The site on this DUF4936 family protein from Leeia poses a mixed chemical problem: its helices set small nonpolar side chains among glutamines, while nearby strands and loops carry both positive and negative charges. The binder is an antibody Fv. Nothing was assayed, so all structures and binding effects are model predictions.

Target: MSLSLYVYYKVAPTEQAALWPAVQQLQACLTALCQRFELQHRCDDASTWMECYLGITDRDAFQQHMQAALQSIPQPWPARHEEWFTPLDFPQQR

Starting design: VH: QVQLQQSGPGLVKPSGTLSLTCAVSGAEDTRNLWQSWVRQSPGRGLEWIGGILNNTYRSYSPSLKSRVTMSVDQPKNQFSLHLTSVTAADTAVYYCARRRFKHGYWGQGTLVTVSS VL: DIQLTQSPSSLSVSVGDRVTITCRASQAIYTALAWYQQKPGKAPKLLLYAASKLQSGVPSRFSGSGSGTDFTLTISSLQPEDFATYYCQHLFPAYFFGGGTKVEIK

Predicted starting complex, target first:
Amino acid sequence: MSLSLYVYYKVAPTEQAALWPAVQQLQACLTALCQRFELQHRCDDASTWMECYLGITDRDAFQQHMQAALQSIPQPWPARHEEWFTPLDFPQQR
Amino acid sequence: QVQLQQSGPGLVKPSGTLSLTCAVSGAEDTRNLWQSWVRQSPGRGLEWIGGILNNTYRSYSPSLKSRVTMSVDQPKNQFSLHLTSVTAADTAVYYCARRRFKHGYWGQGTLVTVSS
Amino acid sequence: DIQLTQSPSSLSVSVGDRVTITCRASQAIYTALAWYQQKPGKAPKLLLYAASKLQSGVPSRFSGSGSGTDFTLTISSLQPEDFATYYCQHLFPAYFFGGGTKVEIK
């Protein structure tokens, strides 16, 4: 089962330079646990960031690694809004 | 077939700079890459030196941080290690490594001896 | 920094034996631990990631367990090609290795 995780939050402009390397460190330790990851910002709001994680095959391992990394990285993290998705499989038509 | 080929001098004088390059062939992926260097002293275990996420974020071992830099030459698909002010304690076999998701690859290893 | 303590430092065993190697972290790392096998003159080979997940191409006689601070690598029935040194590694923030466990023929 391939899962996706999207994590979004607002980042004050004065905090962005410190947070960016912390997110890089977080994503580095998740490299083996998802097929693809990105860091994006909202098109109409450069202060809304989104972490994207695609192709997660082991949700528990992913969550445990993320939690461990968040606890160990000395960064005050913004409140993280997480949304988990699974592929939408519609019955074949015709 | 992804292959990692290491190159660089095997002998370095004390107080000099150790420089190694890892050339990657056969890889199609250009993003979400963790590329790193590890060393192993004679009769000792493995020691992580540092890593680069993609081409931007670098993380180094705290014990080596003041003397180490790593770089990426993206057009050549190569990444490099530089360790300054070397001493005999830096004599080791050095390995490069590349990780993307479930795929991990290692270079062949390079013995670097620090000696007059 | 997180320290990893492996035990034992060496084992003398016979083909067919069940082998257990332990790795203890100085603080909780959940399942953020990998196991490597290294033969003389060769680069390390990844065996397990996320404490218990088998890397592609690794025989099923290798298994791992643990969550938190105490981790175990088990070889259910040792084969001649399994004589090697085994390392644990935590995967952040500094990616440190354990001291290694050499598995030798008795």

H: and L: mark the binder's heavy and light chains, each numbered sequentially; target residues have no prefix. Each design modifies the reference, meaning the best design so far.

Problem 1. Where does H:T56→S land relative to the reference?

Solution. On par, by prediction, so it is not kept. Either side chain in this CDR-H2 position only grazes W20 and Q24, suggesting that threonine's methyl contributes little.

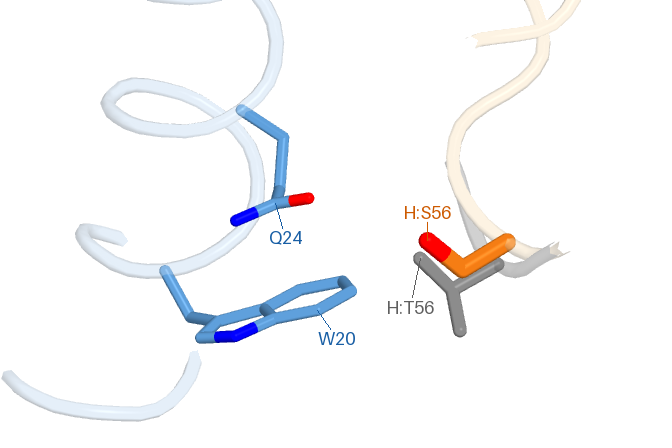
H:T56→S beside W20 and Q24, with the old side chain gray, the new orange and target residues blue. The close-ups each come from a single predicted structure, whose polar contacts are dashed; the discussion ignores those that don't recur across predictions.

Problem 2. What does H:K102→G mean for binding?

Solution. Reduced predicted binding. The CDR-H3 lysine only brushes T57, and glycine makes no lasting contact. That hardly explains the loss; glycine may loosen the loop.

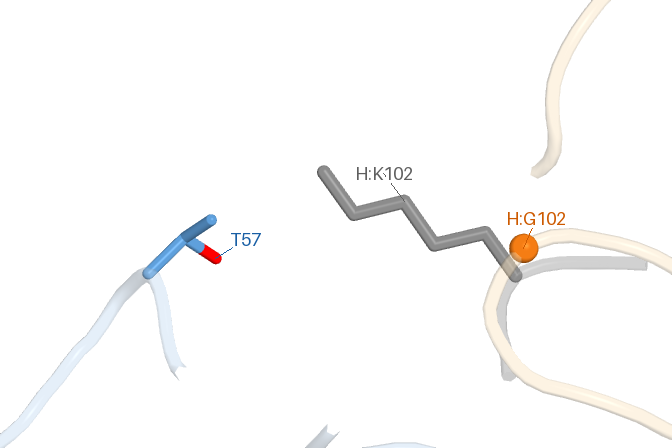
H:K102→G beside T57.

Problem 3. If the reference acquires H:F101→T, which way does binding move?

Solution. Sharply downward, the model predicts. In CDR-H3, phenylalanine lies against A32, L33, C34 and Q35, with a hydrogen bond between its backbone and that of T31. The threonine design cannot be placed reliably; a small polar residue probably cannot cover this stretch.

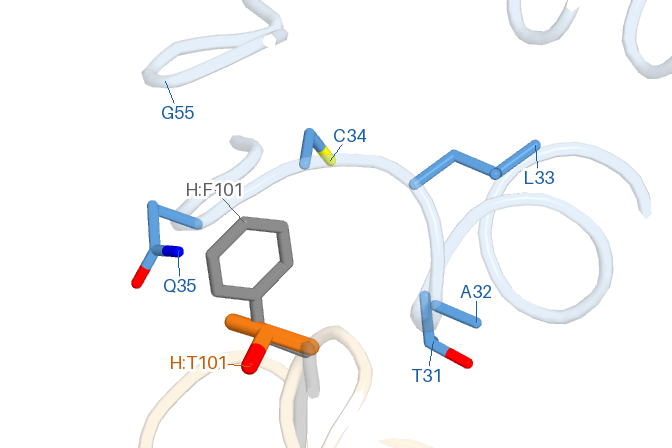
H:F101→T with T31 through Q35.

Problem 4. Where does H:L53→Y stand against the reference?

Solution. About level in the model, so leucine stays. This CDR-H2 position keeps Q27 and A28 but gives up Q24 and F37. Elsewhere, H:W34 gains hydrogen bonds to T31 and the A28 backbone, while L:Y30 loses Q67 and Q71. These changes may cancel.

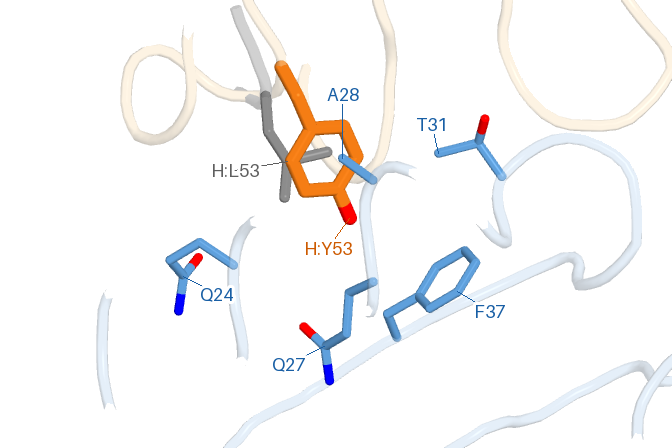
H:L53→Y with Q24, Q27, A28 and F37.

Problem 5. How does H:Y57→Q affect binding?

Solution. Predicted binding is greatly reduced. The CDR-H2 tyrosine rests on helical P21, Q24 and Q25, whereas glutamine yields no dependable pose. A flexible amide seems a poor substitute for a broad ring.

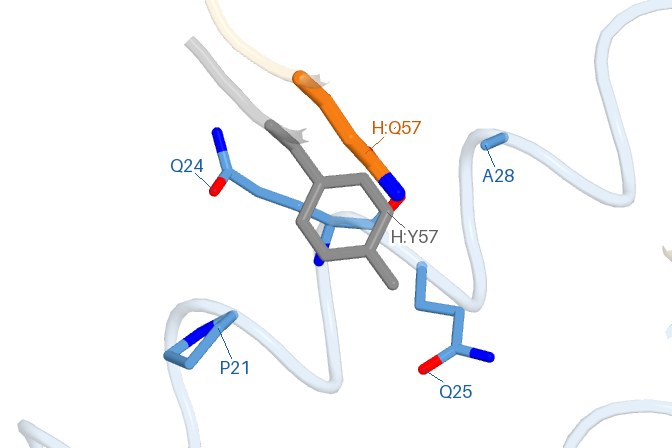
H:Y57→Q with P21, Q24 and Q25.

Problem 6. Which way would H:F101→L move binding?

Solution. Downward, by prediction. Leucine preserves the backbone bond to T31 and the packing against L33, C34 and Q35, but loses A32. Hydrophobicity apparently replaces only part of what the ring supplies.

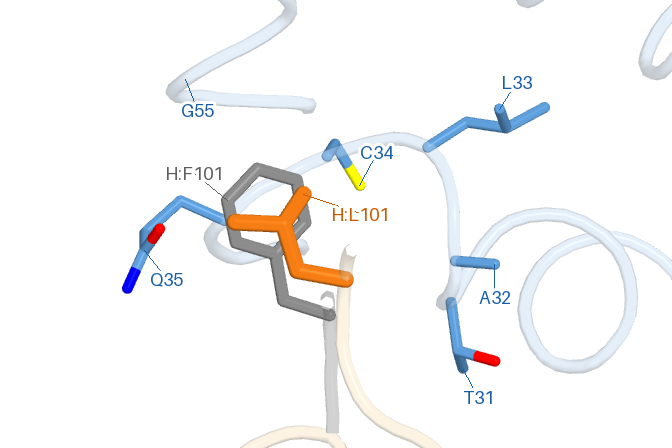
H:F101→L with T31 through Q35.

Problem 7. Where does H:Y57→L + L:F92→Y land?

Solution. Below the reference in the model. Leucine retains Q24 and Q25 but loses P21. In CDR-L3, tyrosine keeps C29 and A69, trades A68 and S72 for Q25 and I73, and hydrogen-bonds to Q25. Losing the heavy-chain ring may be the cost, but neither replacement is isolated.

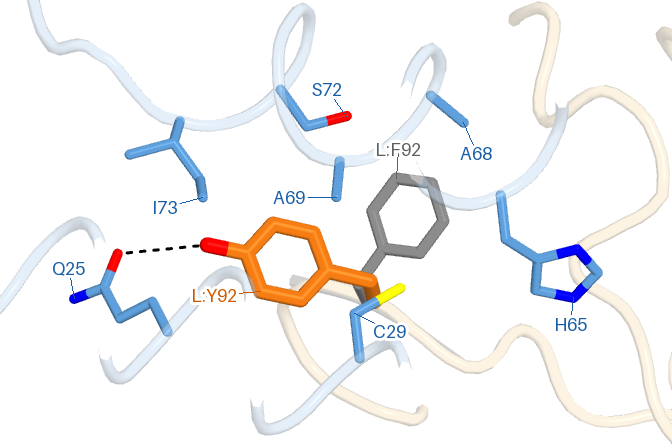
L:F92→Y with Q25, C29, A69 and I73.

Problem 8. What is the consequence of H:F101→V + L:A32→P?

Solution. Much weaker predicted binding, with no trustworthy pose. Valine removes the ring covering A32 through Q35, echoing threonine there. Proline might also distort CDR-L1 where alanine meets H65; their shares cannot be separated.

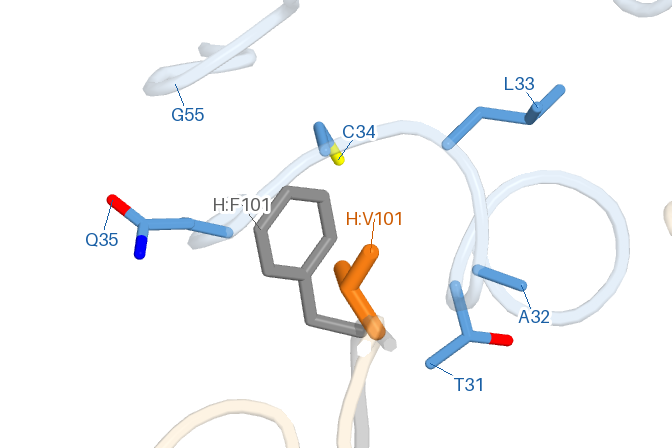
H:F101→V with T31 through Q35.

Problem 9. If the reference takes H:F101→Y, where does binding go?

Solution. Probably nowhere: the prediction stays flat, and phenylalanine remains. Tyrosine reproduces its packing and backbone bond. Given the leucine and threonine results, the aromatic ring appears to be what counts.

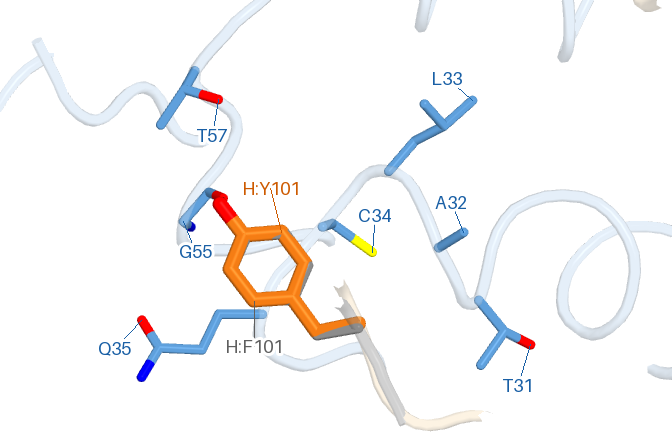
H:F101→Y with T31 through Q35.

Problem 10. How does H:N32→G + H:Y57→L compare with the reference?

Solution. It is predicted to fall far below. Glycine removes a CDR-H1 side chain that contacts R36 and F37 and hydrogen-bonds to the F37 backbone, while leucine removes the ring over P21. No reliable pose emerges, and either replacement could contribute.

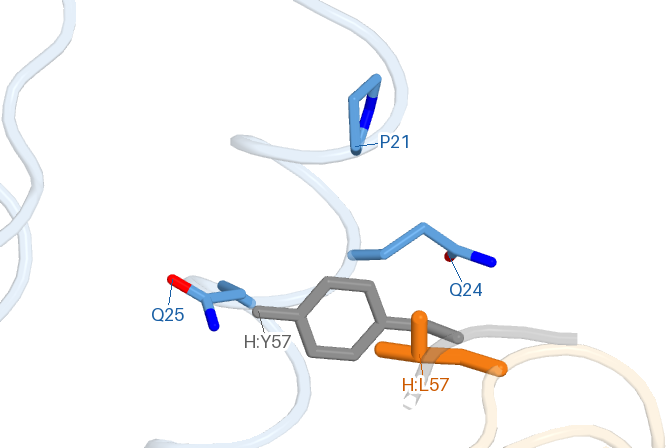
H:Y57→L with P21, Q24 and Q25.

Problem 11. What does H:E28→S + L:Y30→G do to binding?

Solution. It reduces predicted binding. Neither H:E28 nor its serine holds a steady contact. L:Y30, however, spans Q64, Q67, A68 and Q71 and hydrogen-bonds to Q71, whereas glycine merely skims this helix. That loss is the likelier cause.

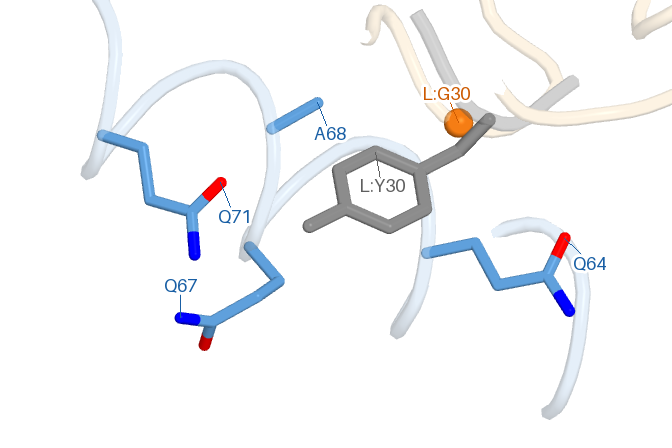
L:Y30→G with Q64, Q67, A68 and Q71.

Problem 12. Which way does binding move with H:N32→G + L:F92→T?

Solution. Strongly upward, by prediction, and this becomes the reference. Glycine gives up the F37 hydrogen bond, and threonine keeps A68 while losing C29, A69 and S72. Elsewhere, though, L:L91 now meets H65, L:P93 meets C29, and H:Y57 reaches W20. Less bulk in CDR-L3 may let its neighbours settle closer, although neither replacement can be credited alone.

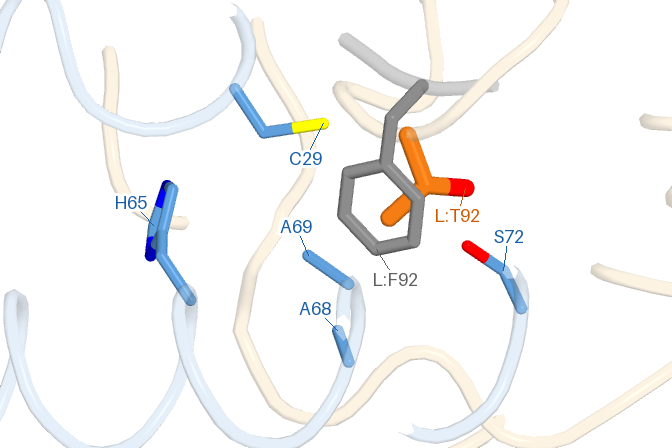
L:F92→T with C29, H65, A68 and A69.

Problem 13. Where does L:A32→Q + L:K53→H land against this reference?

Solution. Far below, in the model. Glutamine keeps H65 and adds a backbone hydrogen bond with it, but histidine forfeits the CDR-L2 salt bridge to D58. H:W34 loses A28 and T31, and H:R99 loses A32, despite gains for CDR-H1 along R36 to E38. Lost charge and added bulk may together shift the binder.

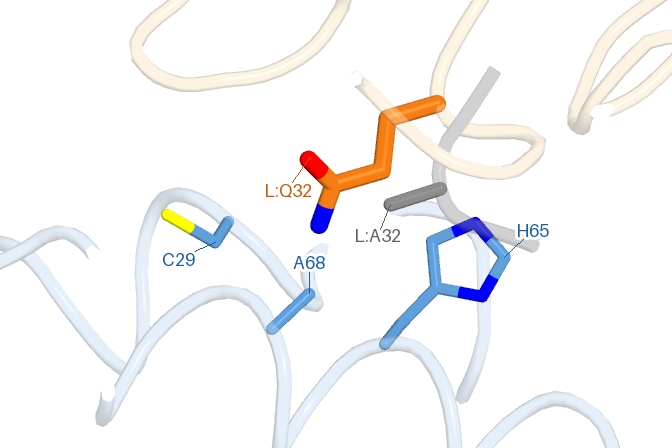
L:A32→Q with C29, H65 and A68.

Problem 14. What follows for binding from H:Y57→V?

Solution. A large predicted reduction. Tyrosine now covers W20, P21, Q24 and Q25, while the valine design has no convincing placement. Valine is probably too short to span this surface.

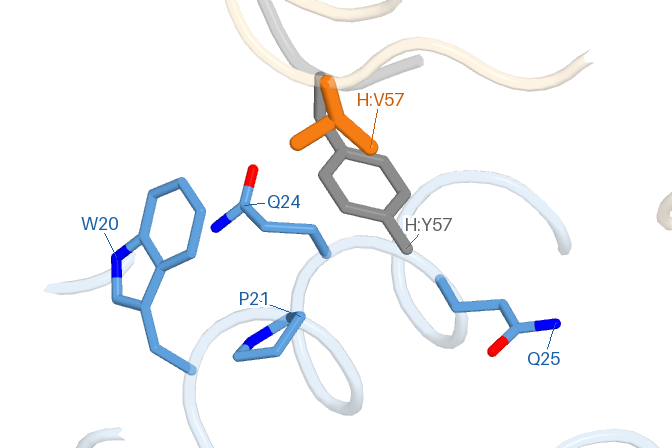
H:Y57→V with W20, P21, Q24 and Q25.

Problem 15. If the reference acquires H:G32→H, which way does binding move?

Solution. Upward, the model predicts, and the replacement is kept. Glycine scarcely reaches T31 and F37; histidine lies against R36 and F37 and hydrogen-bonds to the F37 backbone, as asparagine originally does. H:N54 also gains F37, and H:R31 no longer sits near the like-charged R36. Better strand contact and less repulsion plausibly both help.

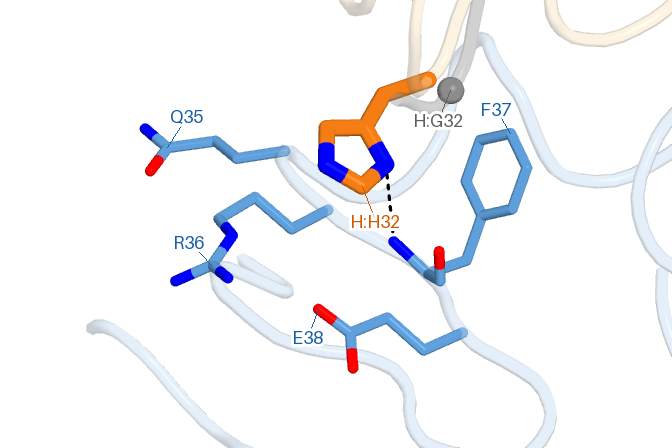
H:G32→H with Q35 through E38.

The best design overall carries H:N32→H + L:F92→T and is predicted to bind far better than the start: VH: QVQLQQSGPGLVKPSGTLSLTCAVSGAEDTRHLWQSWVRQSPGRGLEWIGGILNNTYRSYSPSLKSRVTMSVDQPKNQFSLHLTSVTAADTAVYYCARRRFKHGYWGQGTLVTVSS VL: DIQLTQSPSSLSVSVGDRVTITCRASQAIYTALAWYQQKPGKAPKLLLYAASKLQSGVPSRFSGSGSGTDFTLTISSLQPEDFATYYCQHLTPAYFFGGGTKVEIK

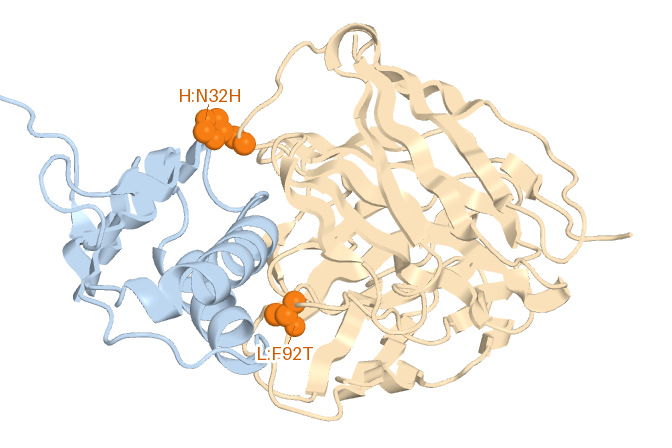
The final complex, with the target pale blue, the binder pale orange and side chains differing from the start as orange spheres.

The predictions favor aromatic rings at two anchors: tyrosine at H:57 over W20, P21, Q24 and Q25, and phenylalanine or tyrosine at H:101 along A32 through Q35. At H:32 they prefer histidine, which reaches the F37 backbone, to glycine. Paired replacements suggest, less firmly, a compact threonine at L:92, tyrosine at L:30, a small residue at L:32 against H65, and lysine at L:53 opposite D58. H:53 tolerates tyrosine and H:56 serine, without gain. The model argues against glycine at H:102 and, above all, against trading either aromatic anchor for a smaller aliphatic or polar side chain.